# Designing a minibinder against a DUF2202 domain

A tryptophan marks one end of a largely helical site on the target, a DUF2202 domain-containing protein from the Terrabacteria group. Around it, leucines and alanines mix with acidic and polar side chains. The binder is a 70-residue helical miniprotein. All structures and binding changes described here are computational predictions, not experimental observations.

Target sequence: MQTQLDALPKATLTADERAGLLWMREEEKLAHDVYVALDAKWNLQVFDNIAGAEQTHGDAVKLLLDRYGIADPAAGEAVGTFSNPELQALYTSLVEQGSTSLVSALTVGATIEDLDLADLQARTTTTPDIALVYSNLERGSRNHMRAFTMQLSRNGATYTPTHITQAAYDAIVAGNMEHGPLG

Starting binder: QKTRFERYVDLLLDAMLRLVDSLDLSGSKRREARDKLREKAKKYRKKDQSGERFFKMYEEMRRIVDEAKK

Co-folded model of the target and the binder:
């Protein structure tokens, strides 16, 4: 990732772009920490694998923060601990929901990916380095949604999206696992 | 297009509704708890979208779920 970013121009970021980097950094930590907690509860490979992917996503956004001299809002935060009270409340509530059953845990996974996809889609940009990172995050989140949907189906359950459209969700889950990053 | 605060309210509400649905409640008690949670989210979607108000909403929703368990 760093080598790809080094090849791209830096921009003067808008306030929205700066806020988006901070926002996406915190959301990737939230996803990572929830999946770590649910893996500890359910010992299911899907949570372990996707927690690792969320760490990579968070690291990619951190590369952008470093590139633009923006302080990392997640710096020094332990797993499951957030200085932002909104994220602390969300983490606690999502882990509690996901702890009620395996189906609930998989539903939490789909819900987090649903939110991440909606937030990434809302942050379309022509700024090349941000667009590169966000496209990789979006592709990863599409694959995570496919994985959680498959696991829900194997447990006799379905997911109904609440952040992206039903049409967008249907298109994602009808597709095959994707590969990246771009060449 | 929803703000970050509004998306997080919707995420929290969804989590709390599913927590209520996981409880062994009568249909009327479940509906009552779900309605209270929705009203709470509606109240807090107003313009003062601070992290303090979000956490206050979370605490109030938490009490609704805890009361339903009794």
């Amino acid at each position: 990732m760093q080598t790809q970013l080094d090849a791209l121009p830096k921009a003067t970021l808008t306030a929205d772009e700066r806020a988006g980097l901070l926002w996406m950094r915190e959301e990737e930590k939230l996803a990572h920490d929830v999946y770590v907690a649910l893996d500890a509860k359910w010992n299911l490979q899907v949570f372990d694998n996707i927690a690792g992917a969320e760490q990579t996503h968070g690291d990619a956004v951190k590369l952008l923060l470093d590139r633009y001299g923006i302080a990392d809002p997640a710096a020094g935060e332990a797993v499951g601990t957030f200085s932002n009270p909104e994220l602390q409340a969300l983490y606690t509530s999502l882990v509690e929901q996901g702890s009620t059953s395996l189906v609930s845990a998989l539903t939490v996974g789909a819900t987090i990916e649903d939110l991440d996809l909606a937030d990434l889609q809302a942050r379309t940009t022509t700024t090349p380095d941000i667009a590169l990172v966000y496209s990789n995050l979006e592709r990863g989140s599409r694959n995570h949604m496919r994985a959680f949907t498959m696991q829900l189906s194997r447990n006799g359950a379905t997911y109904t999206p609440t952040h992206i459209t039903q049409a967008a969700y249907d298109a994602i889950v009808a597709g095959n696992m994707e590969h990246g990053p771009l060449g | 297009q929803k703000t970050r605060f509004e998306r997080y309210v919707d995420l929290l509400l969804d989590a709390m509704l599913r927590l209520v649905d996981s409880l062994d409640l009568s249909g009327s008690k479940r509906r009552e708890a779900r309605d209270k949670l929705r009203e709470k989210a509606k109240k807090y979607r107003k313009k003062d979208q601070s992290g303090e108000r979000f956490f206050k909403m979370y605490e109030e929703m938490r009490r609704i779920v805890d009361e339903a368990k009794k």

The binder's first helix runs from the target's W23 and D119, across L90 and L94, to Q97 and T100. Its third helix lies along the target's P85, A89 and E96. Each variant is built on, and compared with, the best design so far.

## 1. G27P + G51P + Y58F

G27P + G51P + Y58F is predicted to impair binding severely, leaving no reliable bound structure. The binder's G27, in helix 2, has no lasting target contact. In helix 3, G51 grazes the target's P85 and E86, and Y58 rests on A89. Proline restricts the backbone and can disrupt a helix, but the swaps cannot be judged separately here.

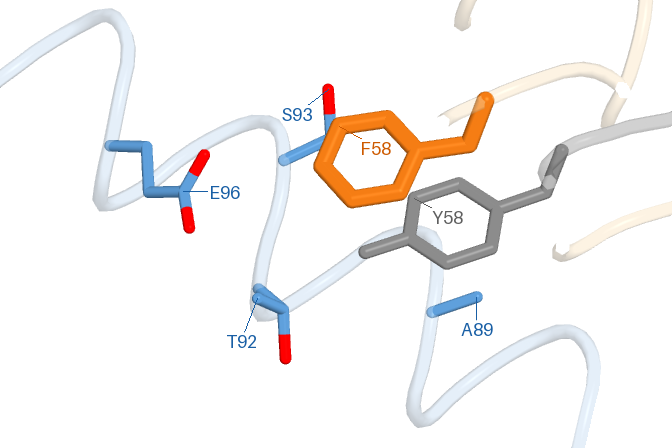
Y58F near the target's A89, T92, S93 and E96, with the old side chain gray, the new one orange and target residues blue. Throughout, dashed lines are the polar contacts of just the one model drawn; a bond that most other predictions lack is treated as absent in the text.

## 2. G51P + Y58F + V65L

G51P + Y58F + V65L is predicted to improve binding. All three lie in helix 3. P51 settles against the target's P85 and E86, F58 reaches T92 as well as A89, and L65 brushes E96. Added nonpolar contact may explain the gain, though no single swap can claim it. The result also casts suspicion on G27P in variant 1. All three swaps carry forward.

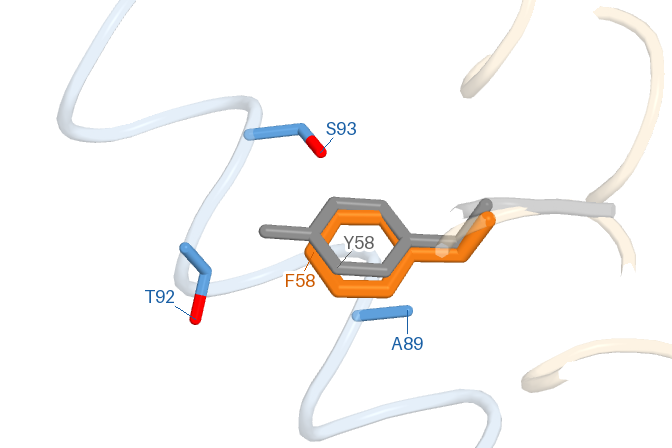
Y58F beside the target's A89, T92 and S93.

## 3. A15N

A15N is predicted to leave binding about the same. In helix 1, the alanine sits against the target's S93. Asparagine hydrogen-bonds to that serine, including its backbone, and reaches L94 and Q97. Elsewhere, the binder's R18 gains the target's T107 while S22 loses T100. The new bonds may merely repay the cost of taking an amide out of water. Alanine stays.

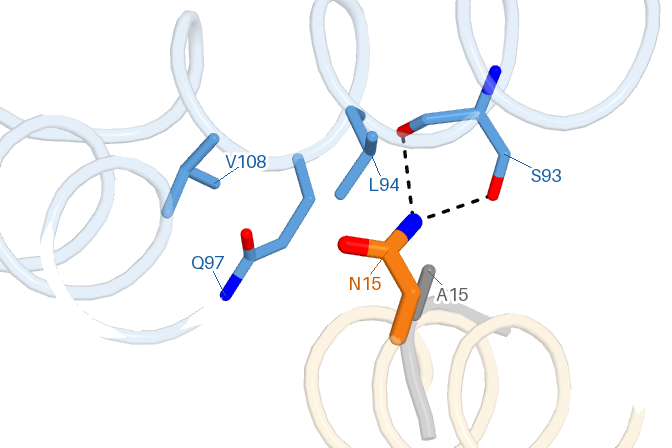
A15N among the target's S93, L94, Q97 and V108.

## 4. R4K + F5P + R18M

R4K + F5P + R18M is computed to be highly unfavorable, and no dependable pose emerges. Before these helix 1 swaps, R4 lies against the target's W23, F5 skims E86 and R18 meets Q97. A proline within the helix is a plausible culprit, although losing arginine's flat tip beside the tryptophan could also matter.

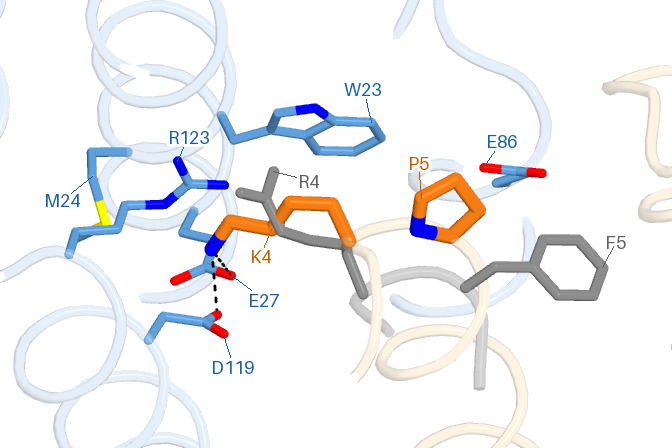
R4K and F5P with the target's W23, E27, E86 and D119.

## 5. Y8F + P51R + F58L

Y8F + P51R + F58L is predicted to diminish binding sharply, with no convincing placement on the target. The binder's Y8 normally nestles among the target's W23, E86, L87, L90 and L115 and hydrogen-bonds to E27. Phenylalanine lacks the hydroxyl for that bond. The other swaps remove the rings that cover the target's P85 and A89, so the cause remains open.

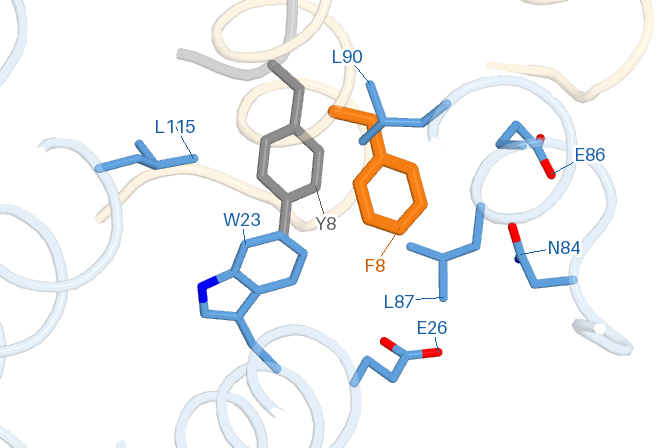
Y8F amid the target's W23, E86, L87, L90 and L115.

## 6. L19S + F54L + F58M

For L19S + F54L + F58M, the computed effect is strongly unfavorable, and the binder's position becomes uncertain. L19, in helix 1, had leaned on the target's E96 and Q97, while F54 and F58 in helix 3 together covered E86, A89, L90 and T92. Shrinking one side chain and removing two aromatic rings probably sacrifices too much close packing.

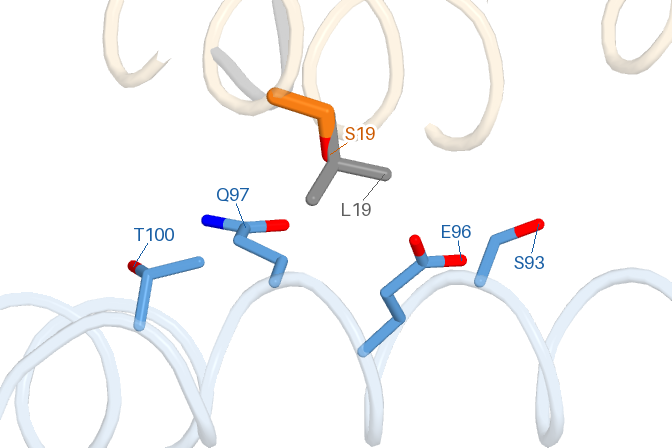
L19S, overlaid on the earlier pose, near the target's S93, E96, Q97 and T100.

## 7. F55Y + F58H + L65V

F55Y + F58H + L65V is predicted to impair binding. Along helix 3, Y55 keeps the target's P85 but loses A89. H58 holds A89 and trades contact with T92 for a hydrogen bond to S93, and V65 falls short of E96. Although the binder's L11 gains the target's T111, the thinner packing along helix 3 may count for more. None of the swaps is kept.

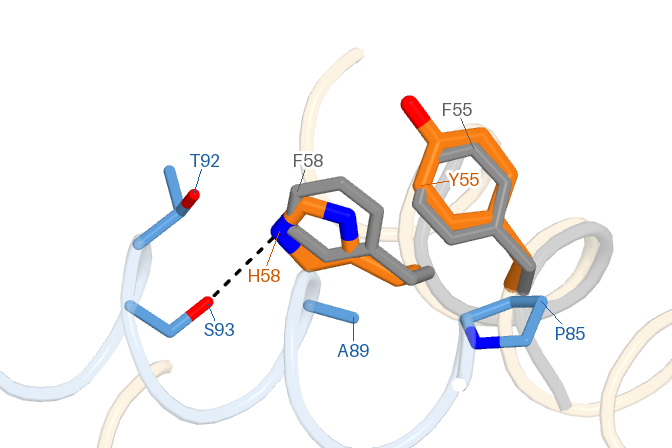
F58H and F55Y facing the target's P85, A89, T92 and S93.

## 8. F54N

F54N alone is predicted to diminish binding drastically, and no trustworthy complex forms in the model. The phenylalanine in helix 3 spans the target's E86, A89 and L90. A small, polar amide is a poor cover for alanine and leucine, which suggests that this patch needs a large hydrophobic partner.

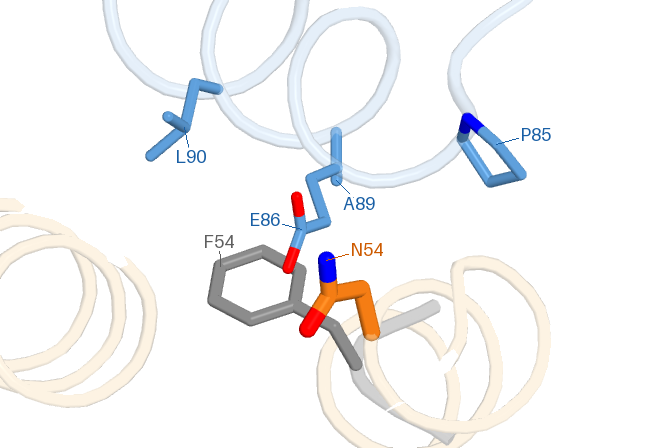
F54N, placed on the earlier pose, with the target's P85, E86, A89 and L90.

## 9. R7Y

R7Y is computed to be very unfavorable. In helix 1, arginine lies across the target's L115 and A118 and forms a salt bridge with D119. Tyrosine preserves that packing and touches H163, but has no positive charge to offer the aspartate. The binder's F55 also slips off the target's A89. The missing salt bridge is the likeliest reason, and arginine stays.

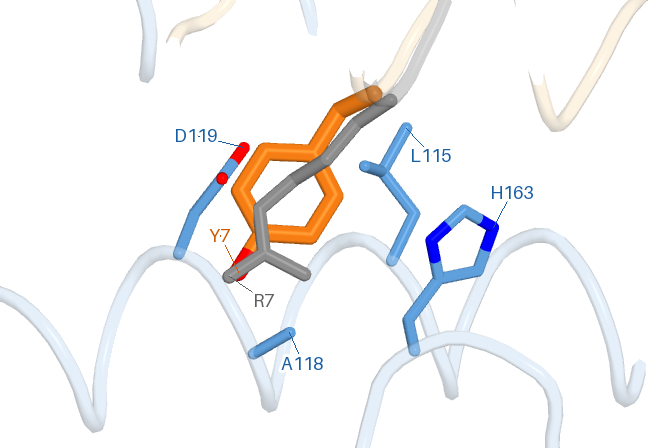
R7Y next to the target's L115, A118, D119 and H163.

## 10. R18S

R18S is predicted to boost binding. Both side chains touch the target's Q97 from helix 1, so the local contacts explain little. Farther away, the binder's K2 gains a hydrogen bond to the backbone of the target's T162, and L11 picks up T111. Removing the arginine may let the helix seat a little differently. This variant becomes the best design so far.

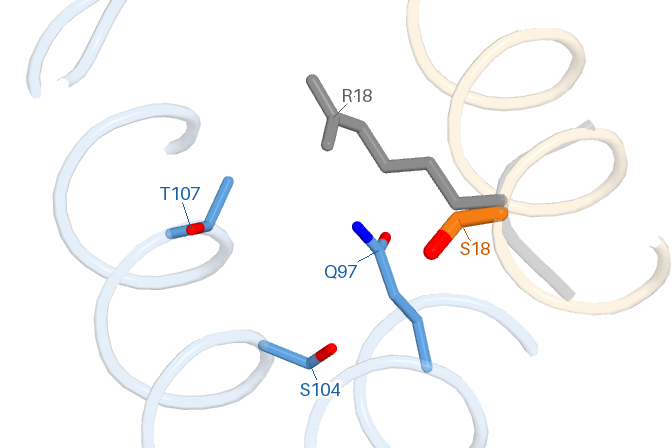
R18S near the target's Q97, S104 and T107.

## 11. L11W + L19N + F54R

L11W + L19N + F54R is predicted to impair binding heavily, with no well-defined pose. L11, in helix 1, had fitted against the target's L90, L94 and T111, where tryptophan may be too bulky. The other swaps put a polar group where L19 met the target's E96 and Q97, and a charge where F54 covered A89 and L90. Any of them could be responsible.

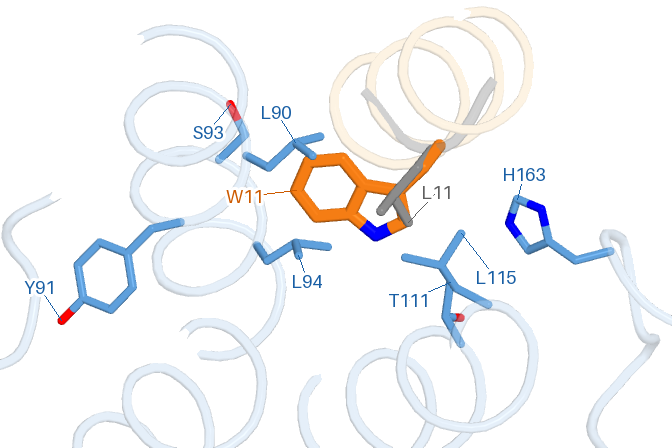
L11W, superimposed on the earlier pose, among the target's L90, L94, T111 and L115.

## 12. R7K

R7K is computed to be unfavorable. Lysine retains the salt bridge to the target's D119 and contact with L115, but gives up A118 and a hydrogen bond that arginine makes here to the H163 backbone. The binder's K2 also loses its bond to T162, and Y8 packs less against E27. Charge alone seems insufficient: arginine's longer reach and broad tip can serve several partners at once.

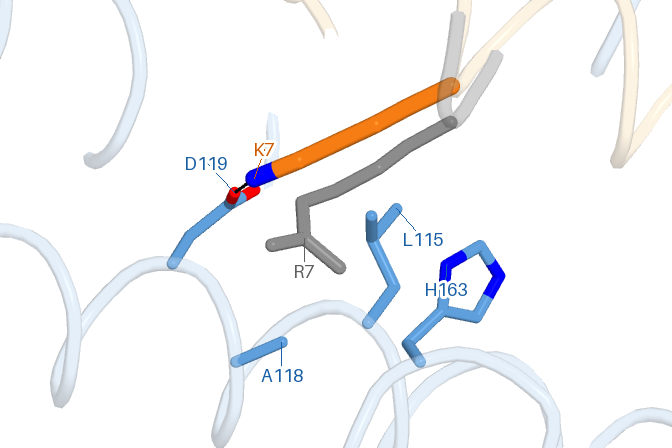
R7K with the target's L115, A118, D119 and H163.

## 13. R7M + L11P + F54I

A steep drop in binding is predicted for R7M + L11P + F54I, and the model finds no credible arrangement. Methionine cannot form a salt bridge with the target's D119. Proline probably distorts helix 1 where it meets the target's L90, and isoleucine lacks the broad ring that covered A89 and L90. Their separate costs are unknown.

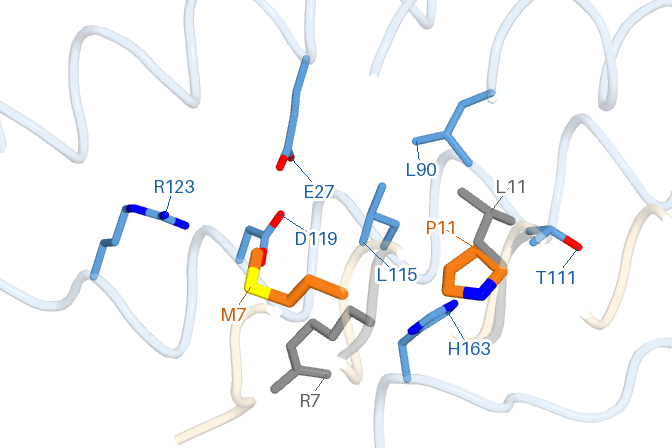
R7M and L11P, set on the earlier pose, near the target's L90, T111, L115 and D119.

## 14. S18Y

With S18Y, predicted binding is essentially unchanged. Tyrosine keeps the target's Q97, extends to S104 and T100, and hydrogen-bonds to the latter. Meanwhile, the binder's K2, L11 and L19 lose the target's T162, T111 and Q97, respectively. There is room for a ring here, but its gains appear to be offset along the helix. Serine remains.

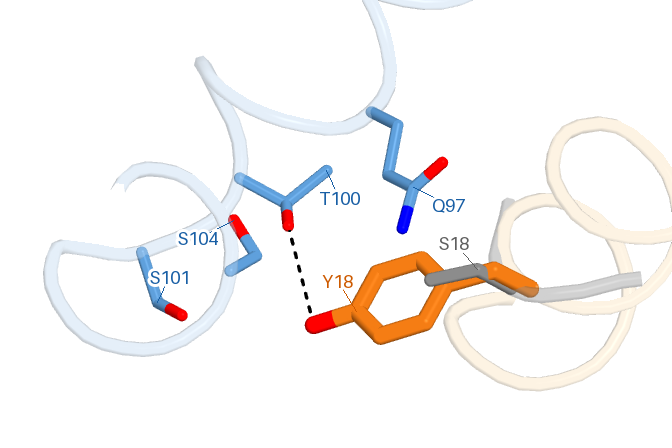
S18Y beside the target's Q97, T100, S101 and S104.

## 15. L19R

L19R is predicted to diminish binding greatly, leaving the docking unresolved. An arginine near the target's acidic E96 might look attractive, but leucine probably works by packing against the carbon portions of E96 and Q97. A nonpolar role would also fit the poor predictions for variants containing L19S and L19N.

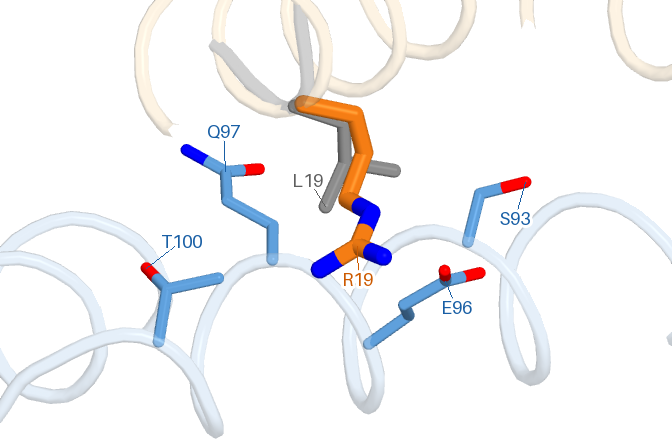
L19R, mapped onto the earlier pose, with the target's S93, E96, Q97 and T100.

## 16. F54R + F58N + L65E

F54R + F58N + L65E is computed to be deeply unfavorable, again without a reliable pose. Helix 3 loses the aromatic rings covering the target's A89, L90 and T92, and gains a negative charge near E96. Both lost hydrophobic contact and repulsion could contribute.

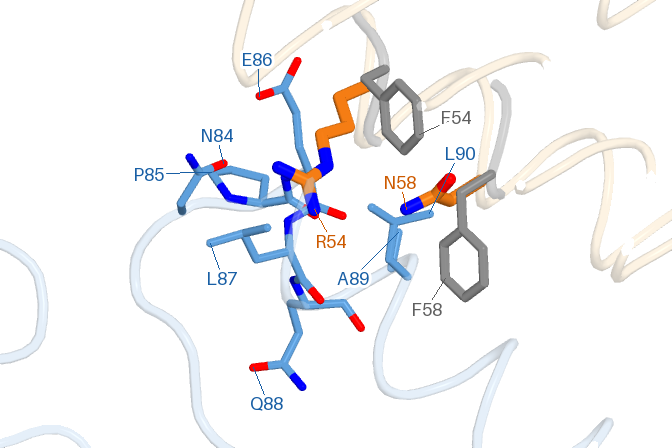
F54R and F58N, shown on the earlier pose, along the target's P85, E86, A89 and L90.

## 17. F55Y

F55Y is predicted to improve binding. Tyrosine rests on the target's P85 and A89 just as phenylalanine does, so the contacts do not explain the gain. Its success alone suggests that the setback in variant 7 came from F58H, L65V or the combination. The swap is kept.

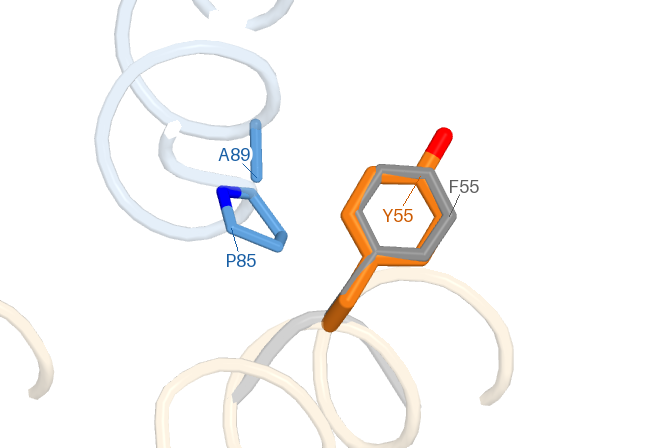
F55Y against the target's P85 and A89.

## What this target wants

The best design overall is variant 17, carrying R18S + G51P + F55Y + F58Y's reverse, Y58F, + V65L. It is predicted to bind far better than the starting design, with a confidently modelled interface.

Final binder: QKTRFERYVDLLLDAMLSLVDSLDLSGSKRREARDKLREKAKKYRKKDQSPERFYKMFEEMRRILDEAKK

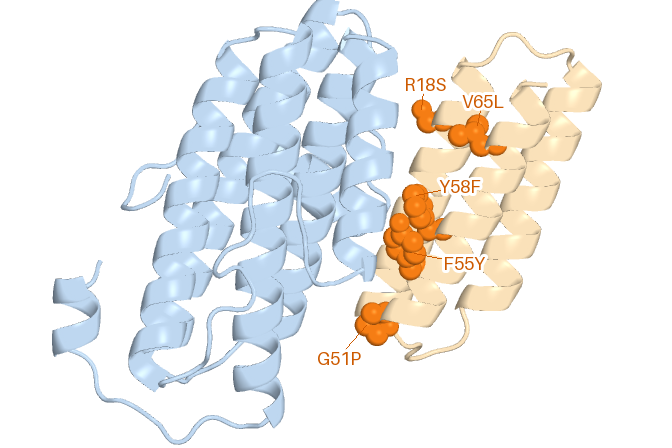
The final complex, with the target pale blue, the binder pale orange and side chains that differ from the start as orange spheres.

On helix 1, the predictions favor arginine at position 7, pairing with the target's D119 and lying across L115 and A118, and leucine at 19 against E96 and Q97. Y8, bonded to the target's E27, and L11, on L90 and L94, look central too, though neither was changed alone. Position 15 accepts alanine or asparagine. At 18, serine is favored over arginine, and tyrosine does about as well as serine.

On helix 3, the predictions favor rings over the target's stretch from P85 to T92: phenylalanine at 54, tyrosine at 55 and, on the evidence of combined swaps, proline at 51 and phenylalanine at 58. The binder's R62 adds a salt bridge to E96.

They argue against replacing R7, even with lysine, and against polar or charged side chains at 19 and 54. Prolines at 5, 11 and 27 are suspect, though each appeared only alongside other swaps. Extra hydrogen bonds bring no assured predicted gain, especially when existing packing is lost to make them.